Designing a nanobody against Nosema homeobox protein HD-8

The target is homeobox protein HD-8 from Nosema, possibly just one domain of it: MDKDILKRESEIQAYLGLVKLKKRREETQKEISKYRKTPLQIKVLTEIFRMTEFPSTQTKMDLSLLIDLPIQTVQVWFQNERRNKRRKLRKEGKNISNDTESLFEISILTLVEIVKFCKKNLGYSQKDNTFF

The starting binder is this nanobody, numbered sequentially like the target: QVKLEESGGGSVQAGGSLRLSCAASGHIKSINAMGWFRQVPGKEREGVARISSDGSRTWYADSVRDRFTISQDNAKNTVYLQMNSLKLEDTAIYYCTLSYVSYDGELIVPLVWGQGTQVTVSS

Structure prediction before any mutation:
């Protein structure tokens, strides 16, 4: 593996560690509230769903940190989206596929690129100095 | 499980031609494009050419646009890269890839990589 790729992955993991610590502090200081998803969060989730309906547990954990959604919210979103897709296919009389039972892992580098892509598409630009 | 079988690499003099082939077997549901990346030792892999699974869209890196042509066999999961007017700078390991490409074409995610085949261009 290229040394530059390994360094980039290490930098991202360090950053996520800091995000995780900040998230724990914030949750201690305020009550749990219902989440309304931002356009960015929805767009990222939707793009991931187009790649896989069954992201791995690690992918969902990384995604939770990258887009600032509770892991349970991410899990439920994928469950609901699968149900919605099955409903649409039944209404259209199409085959309902049972061929995807494998959990699909998306690397952290790929997840970061997906988030950057979604930010660009929504007009999020020149915001400071995040890895994203 | 997906397997890629690459062929057609080798050595050629500058100005010459080579044709790479890549046959895919197996399926990944999210794959909607096939293509080629290349890597010069010490540098990052770079995209060379891609074709959508339905054959309706192609993309080429600027460095190869008028010299390379990507195509596919409609009856099979095989993609070809015709490389004409080869230059010394084209010397690299060429990797066949299967990718997810977003609807607008701007997000490209290589999901499956071949073993790579050496292309060497000499004067």

All structures and binding outcomes here are computed predictions, not measurements.

How would the binder mutation Tyr103Arg change the interaction with the target? It is predicted to strengthen it, and the variant becomes the current lead. Tyr103, in the binder's third binding loop (CDR3), makes no consistent contact, whereas the arginine lies near the target's Arg50. Two positive charges would normally repel, so this contact does not explain the gain.

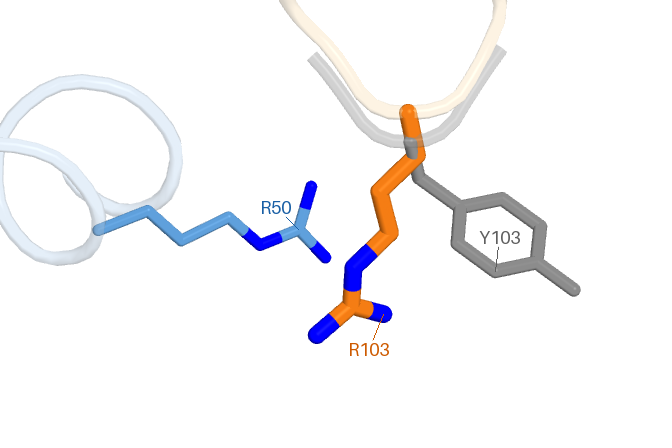
Tyr103Arg and target Arg50, with the old side chain in gray, the new one in orange and the target residue in blue. The close-ups each come from a single predicted structure, whose polar contacts are dashed; some don't hold up in repeat predictions, and the text doesn't count them.

Suppose Ser102Asp were introduced into CDR3. What would happen to binding? It is expected to weaken, so the serine stays. The binder's Ser102 rests against the target's Phe117, and with aspartate there, the nanobody can no longer be placed with confidence. A larger, charged group that prefers to stay in water may be a poor neighbor for this aromatic ring.

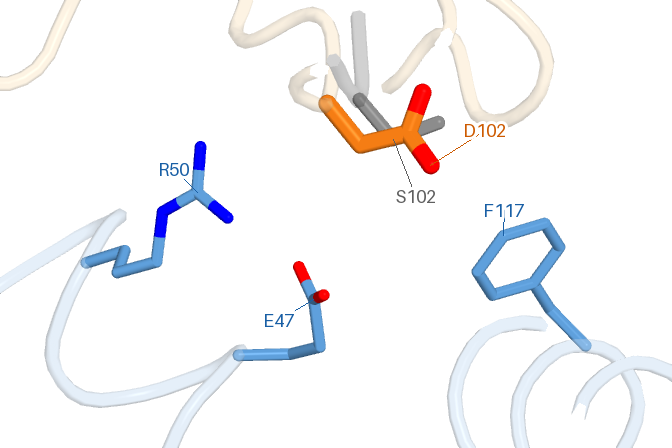
Ser102Asp with target Glu47, Arg50 and Phe117.

Would the Ile108Leu variant outcompete the current lead for the target? Plausibly not; they are predicted to be evenly matched, and Ile108 is kept. Neither side chain at this CDR3 position stays in contact with the target. Elsewhere, binder Arg103 settles against target Arg50, while binder Glu106 loses a salt bridge to target Lys120 and binder Leu107 leaves target Ile114. These changes may roughly cancel.

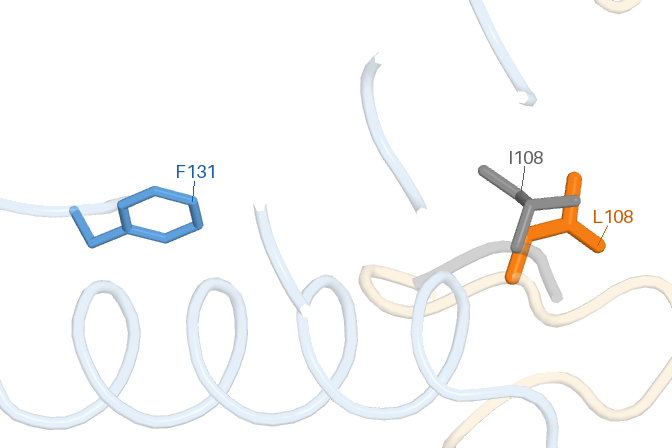
Ile108Leu with target Phe131.

Does binding get worse or better with Pro110Lys? Much worse, by prediction, and the current lead stands. The binder's Pro110 has no lasting contact with the target, yet the lysine variant has no reliable bound arrangement. Direct contacts cannot account for this. Because proline restricts the backbone, it may hold CDR3 in a shape that presents its neighbors, Val109 and Leu111, to the target.

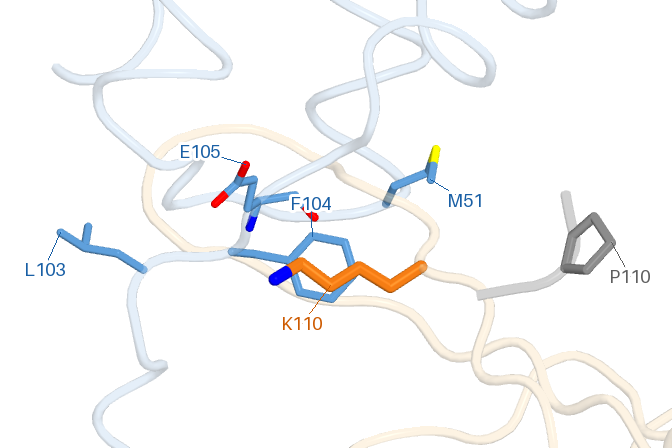
Pro110Lys with target Met51, Leu103, Phe104 and Glu105.

Is binding preserved in the Val109Ile variant? It is predicted to be preserved and greatly improved, making this the current lead. In CDR3, Val109 lies against the target's Met51 and Thr110. Isoleucine keeps both contacts and also reaches target Ile114, which suggests that its extra carbon fills out a largely nonpolar patch.

The whole binder also shifts in this step. Its Ser30 meets target Phe104 and its Asp104 forms a hydrogen bond to target Asn121, while its Glu106 gives up the salt bridge to target Lys120. The benefit may therefore extend beyond the mutated side chain.

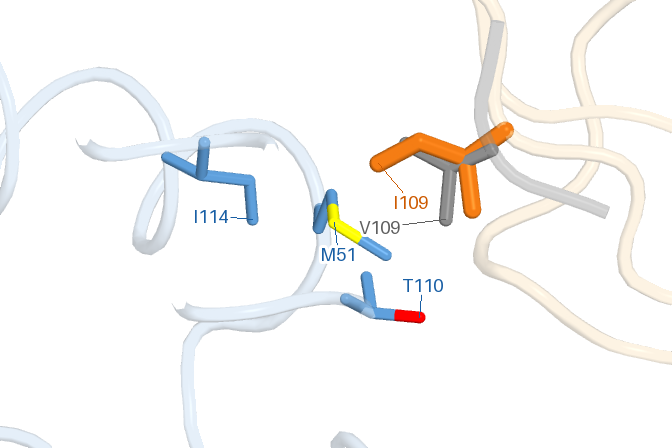
Val109Ile with target Met51, Thr110 and Ile114.

How would Tyr100Asp change the interaction? It would sharply weaken modelled binding, so it is dropped. Tyr100, in the binder's CDR3, hydrogen-bonds to the target's Glu47 and Arg50 and presses against Arg50 and Met51. With aspartate, no convincing complex emerges. The short acid probably cannot replace the ring's surface or the hydroxyl's reach, and target Glu47 may repel it.

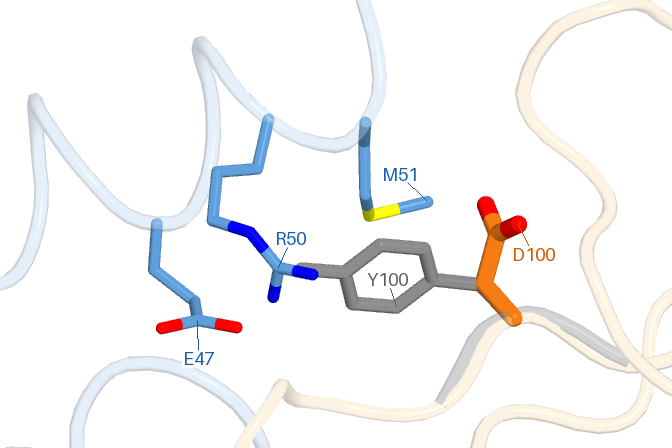
Tyr100Asp with target Glu47, Arg50 and Met51.

Suppose Asn32Thr were introduced into the binder's first binding loop, CDR1. What would happen? Predicted binding would fall steeply, so Asn32 remains. The asparagine only grazes the target's Arg50, and threonine makes no regular contact. The binder moves, however: its Ile31 comes against target Arg50, but its Ser30 loses both a hydrogen bond to the target's Met51 backbone and contact with target Phe104. Binder Leu107 also parts from target Glu47. A residue at the fringe of the interface may thus help position several others.

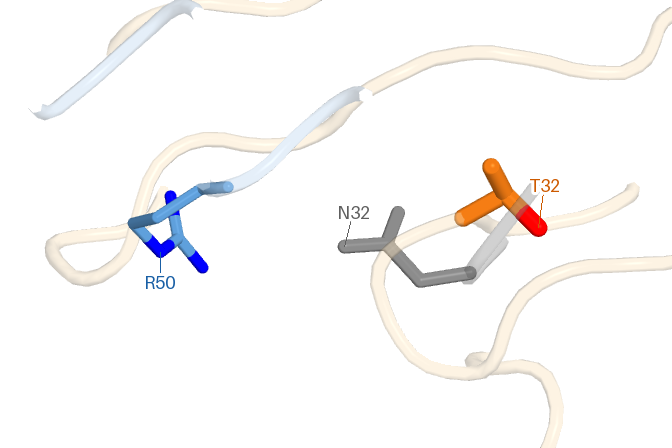
Asn32Thr with target Arg50.

Would the Leu107Thr variant outcompete the current lead? No, it is expected to lose by a wide margin and is set aside. In CDR3, Leu107 nestles against the target's Glu47 and Phe117, whereas the threonine variant's placement is uncertain. Threonine is shorter, more polar and branched next to the backbone, so it likely covers the phenylalanine ring less well.

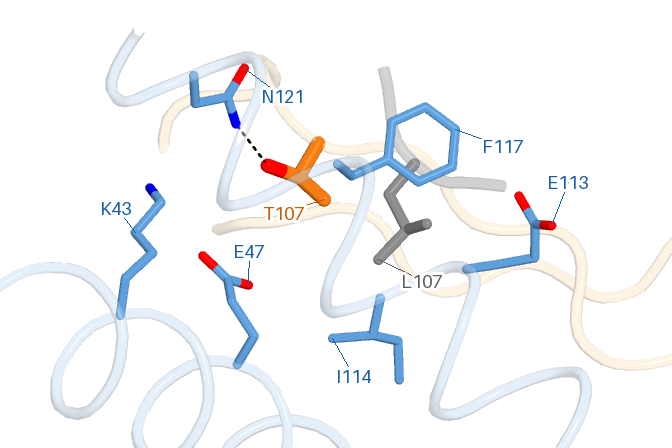
Leu107Thr with target residues including Glu47, Glu113, Ile114 and Phe117.

Is binding worse or better with Ser102Asn? Far worse in the prediction, and the current lead is unchanged. Where the binder's serine sits against target Phe117, asparagine only brushes that ring and target Glu47. Its CDR3 neighbors suffer too: Tyr100 loses its hydrogen bond to target Glu47, and Asp104 loses both its contact with target Phe117 and its hydrogen bond to target Asn121. Since asparagine is neutral, charge alone is unlikely to be the trouble at this position.

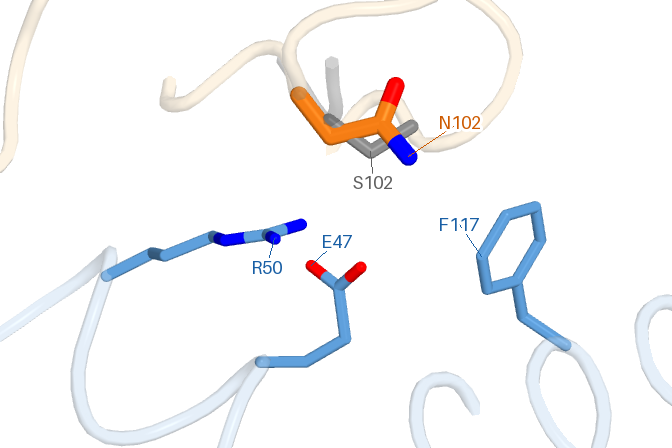
Ser102Asn with target Glu47, Arg50 and Phe117.

Is binding preserved with Ser102His? No, it is predicted to be greatly reduced, and serine is again retained. Histidine puts a bulky ring where the small serine meets target Phe117, and the binder finds no dependable fit. Aspartate, asparagine and histidine differ in chemistry but are all larger than serine, which suggests that space is tight under this part of CDR3.

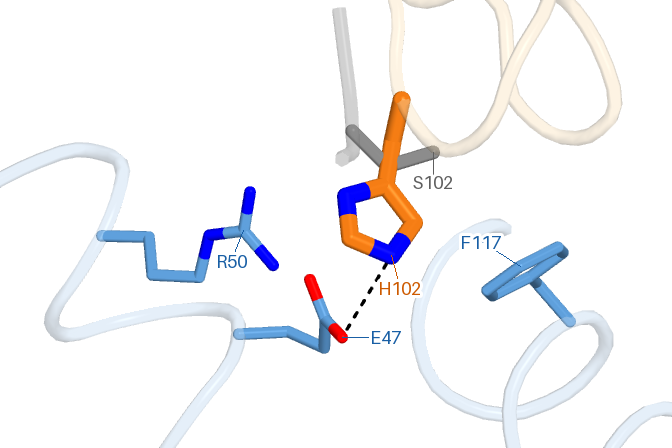
Ser102His with target Glu47, Arg50 and Phe117.

How would Ile31Asn change the interaction? It would strengthen computed binding, and the mutation joins the current lead. Ile31 in CDR1 has no stable partner on the target, but asparagine hydrogen-bonds to the backbone of target Arg50, which a hydrocarbon side chain cannot do. In exchange, binder Ser30 loses its bond to the target's Met51 backbone and its contact with target Phe104, and binder Ile109 slips off target Ile114. The new bond appears to outweigh these losses.

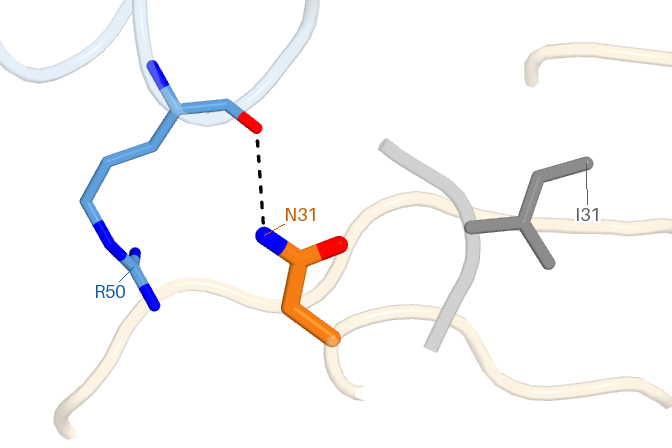
Ile31Asn with target Arg50.

Suppose the binder carried Tyr100Arg. What would happen to its binding? It is expected to weaken severely, so the tyrosine stays. In the current lead, Tyr100 lies against the target's Glu47, Arg50 and Met51 and hydrogen-bonds to the first two. Arginine could in principle pair with Glu47, but this step yields no trustworthy complex. It lacks the aromatic ring, and its charge may sit badly beside target Arg50.

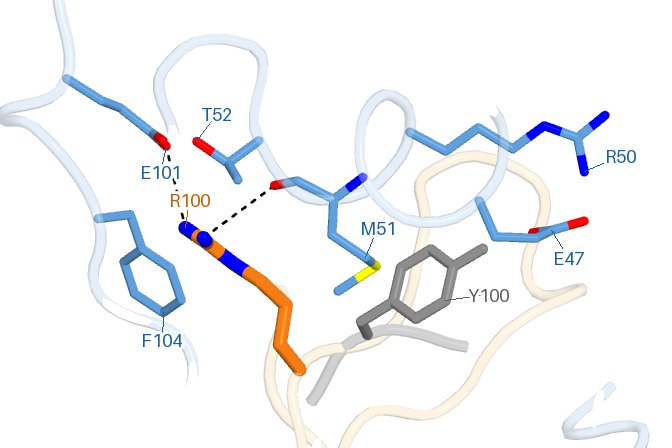
Tyr100Arg with target residues including Glu47, Arg50 and Met51.

Would the Tyr100Lys variant outcompete the current lead? No, it is predicted to fall far behind and is not kept. Without the tyrosine bridging target Glu47, Arg50 and Met51, the binder's position is again unresolved. An acid and two bases have now fared alike here, so the likeliest common cause is the loss of a rigid, neutral ring with a hydrogen-bonding tip.

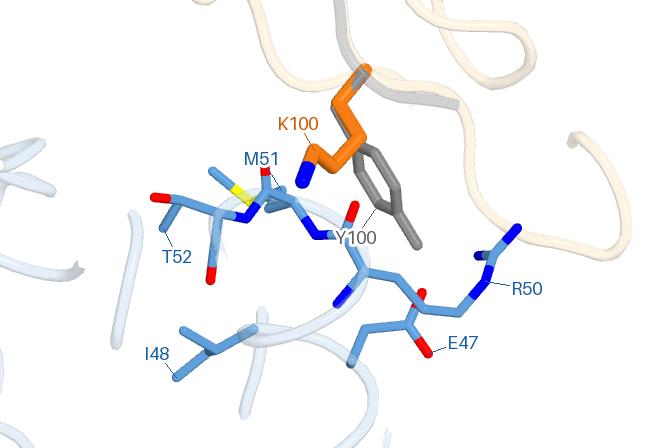
Tyr100Lys with target Glu47, Ile48, Arg50, Met51 and Thr52.

Does binding get worse or better with Leu107Ile? Modelled binding gets much worse, and leucine is retained. The binder's Leu107 now leans on the target's Glu113 and Phe117, while the isoleucine variant has no well-defined place on the target. The two side chains match in size and are both hydrophobic, so shape is the probable difference. Like threonine, isoleucine branches next to the backbone, which may distort the loop or spoil the fit against Phe117.

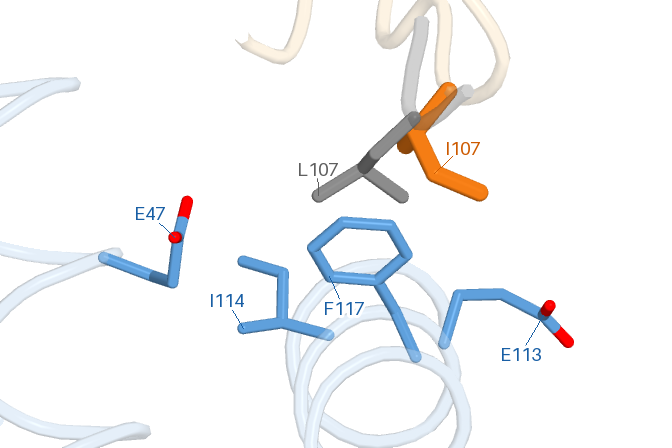
Leu107Ile with target Glu47, Glu113, Ile114 and Phe117.

Is binding preserved in the Asn31Tyr variant? No, predicted binding is reduced, so Asn31 stays. Tyrosine forfeits the hydrogen bond to the target's Arg50 backbone and finds no lasting contact of its own. Elsewhere in CDR1, Lys29 gains contact and a salt bridge with target Asp99, and Ser30 recovers its bond to the target's Met51 backbone, but these apparently do not compensate. A compact amide seems to suit this spot better than either tyrosine or isoleucine.

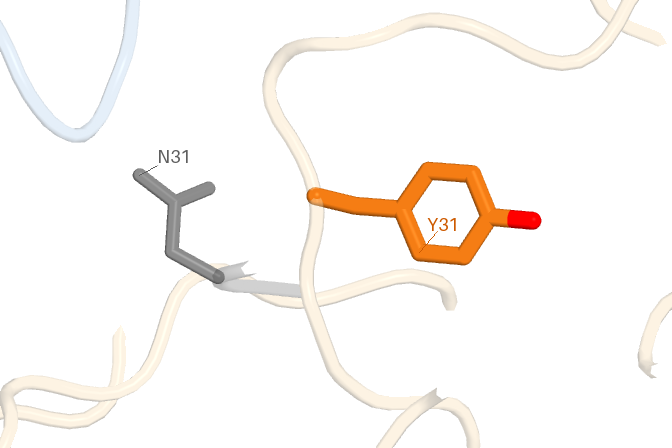
Asn31Tyr, with no target residue near enough to be drawn.

The best design overall carries Ile31Asn/Tyr103Arg/Val109Ile and is predicted to bind far better than the starting nanobody, with a confidently modelled interface. Its sequence is: QVKLEESGGGSVQAGGSLRLSCAASGHIKSNNAMGWFRQVPGKEREGVARISSDGSRTWYADSVRDRFTISQDNAKNTVYLQMNSLKLEDTAIYYCTLSYVSRDGELIIPLVWGQGTQVTVSS

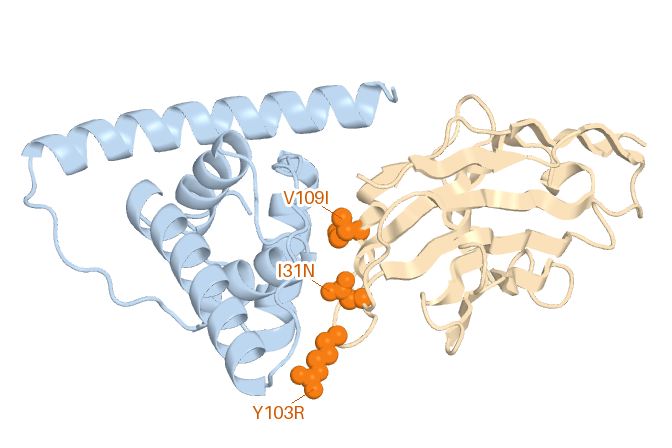
The whole final complex, with the target in pale blue, the binder in pale orange and the side chains that differ from the start as orange spheres.

What, then, does this target want from a binder? The predictions favor an interface carried mainly by CDR3. They call for tyrosine at binder position 100 to span target Glu47, Arg50 and Met51. Around target Phe117, they prefer a small serine at 102 and leucine at 107, accompanied by the binder's Asp104, which also bonds to target Asn121. Isoleucine is favored over valine at 109, against target Met51 and Thr110. Arginine is favored over tyrosine at 103, where it ends up against target Arg50, although the reason is unclear.

In CDR1, the predictions favor asparagine at 31 to reach the target's Arg50 backbone. Binder Lys29 pairs with target Glu101, and binder Leu111 in CDR3 rests on target Phe104, but no step tests their importance.

The predictions argue against charged replacements for the binder's Tyr100, larger side chains at 102, branching next to the backbone at 107 and bulky hydrophobic residues at 31. They also favor keeping its Asn32 and Pro110, which make little or no contact with the target but may shape the loops that do.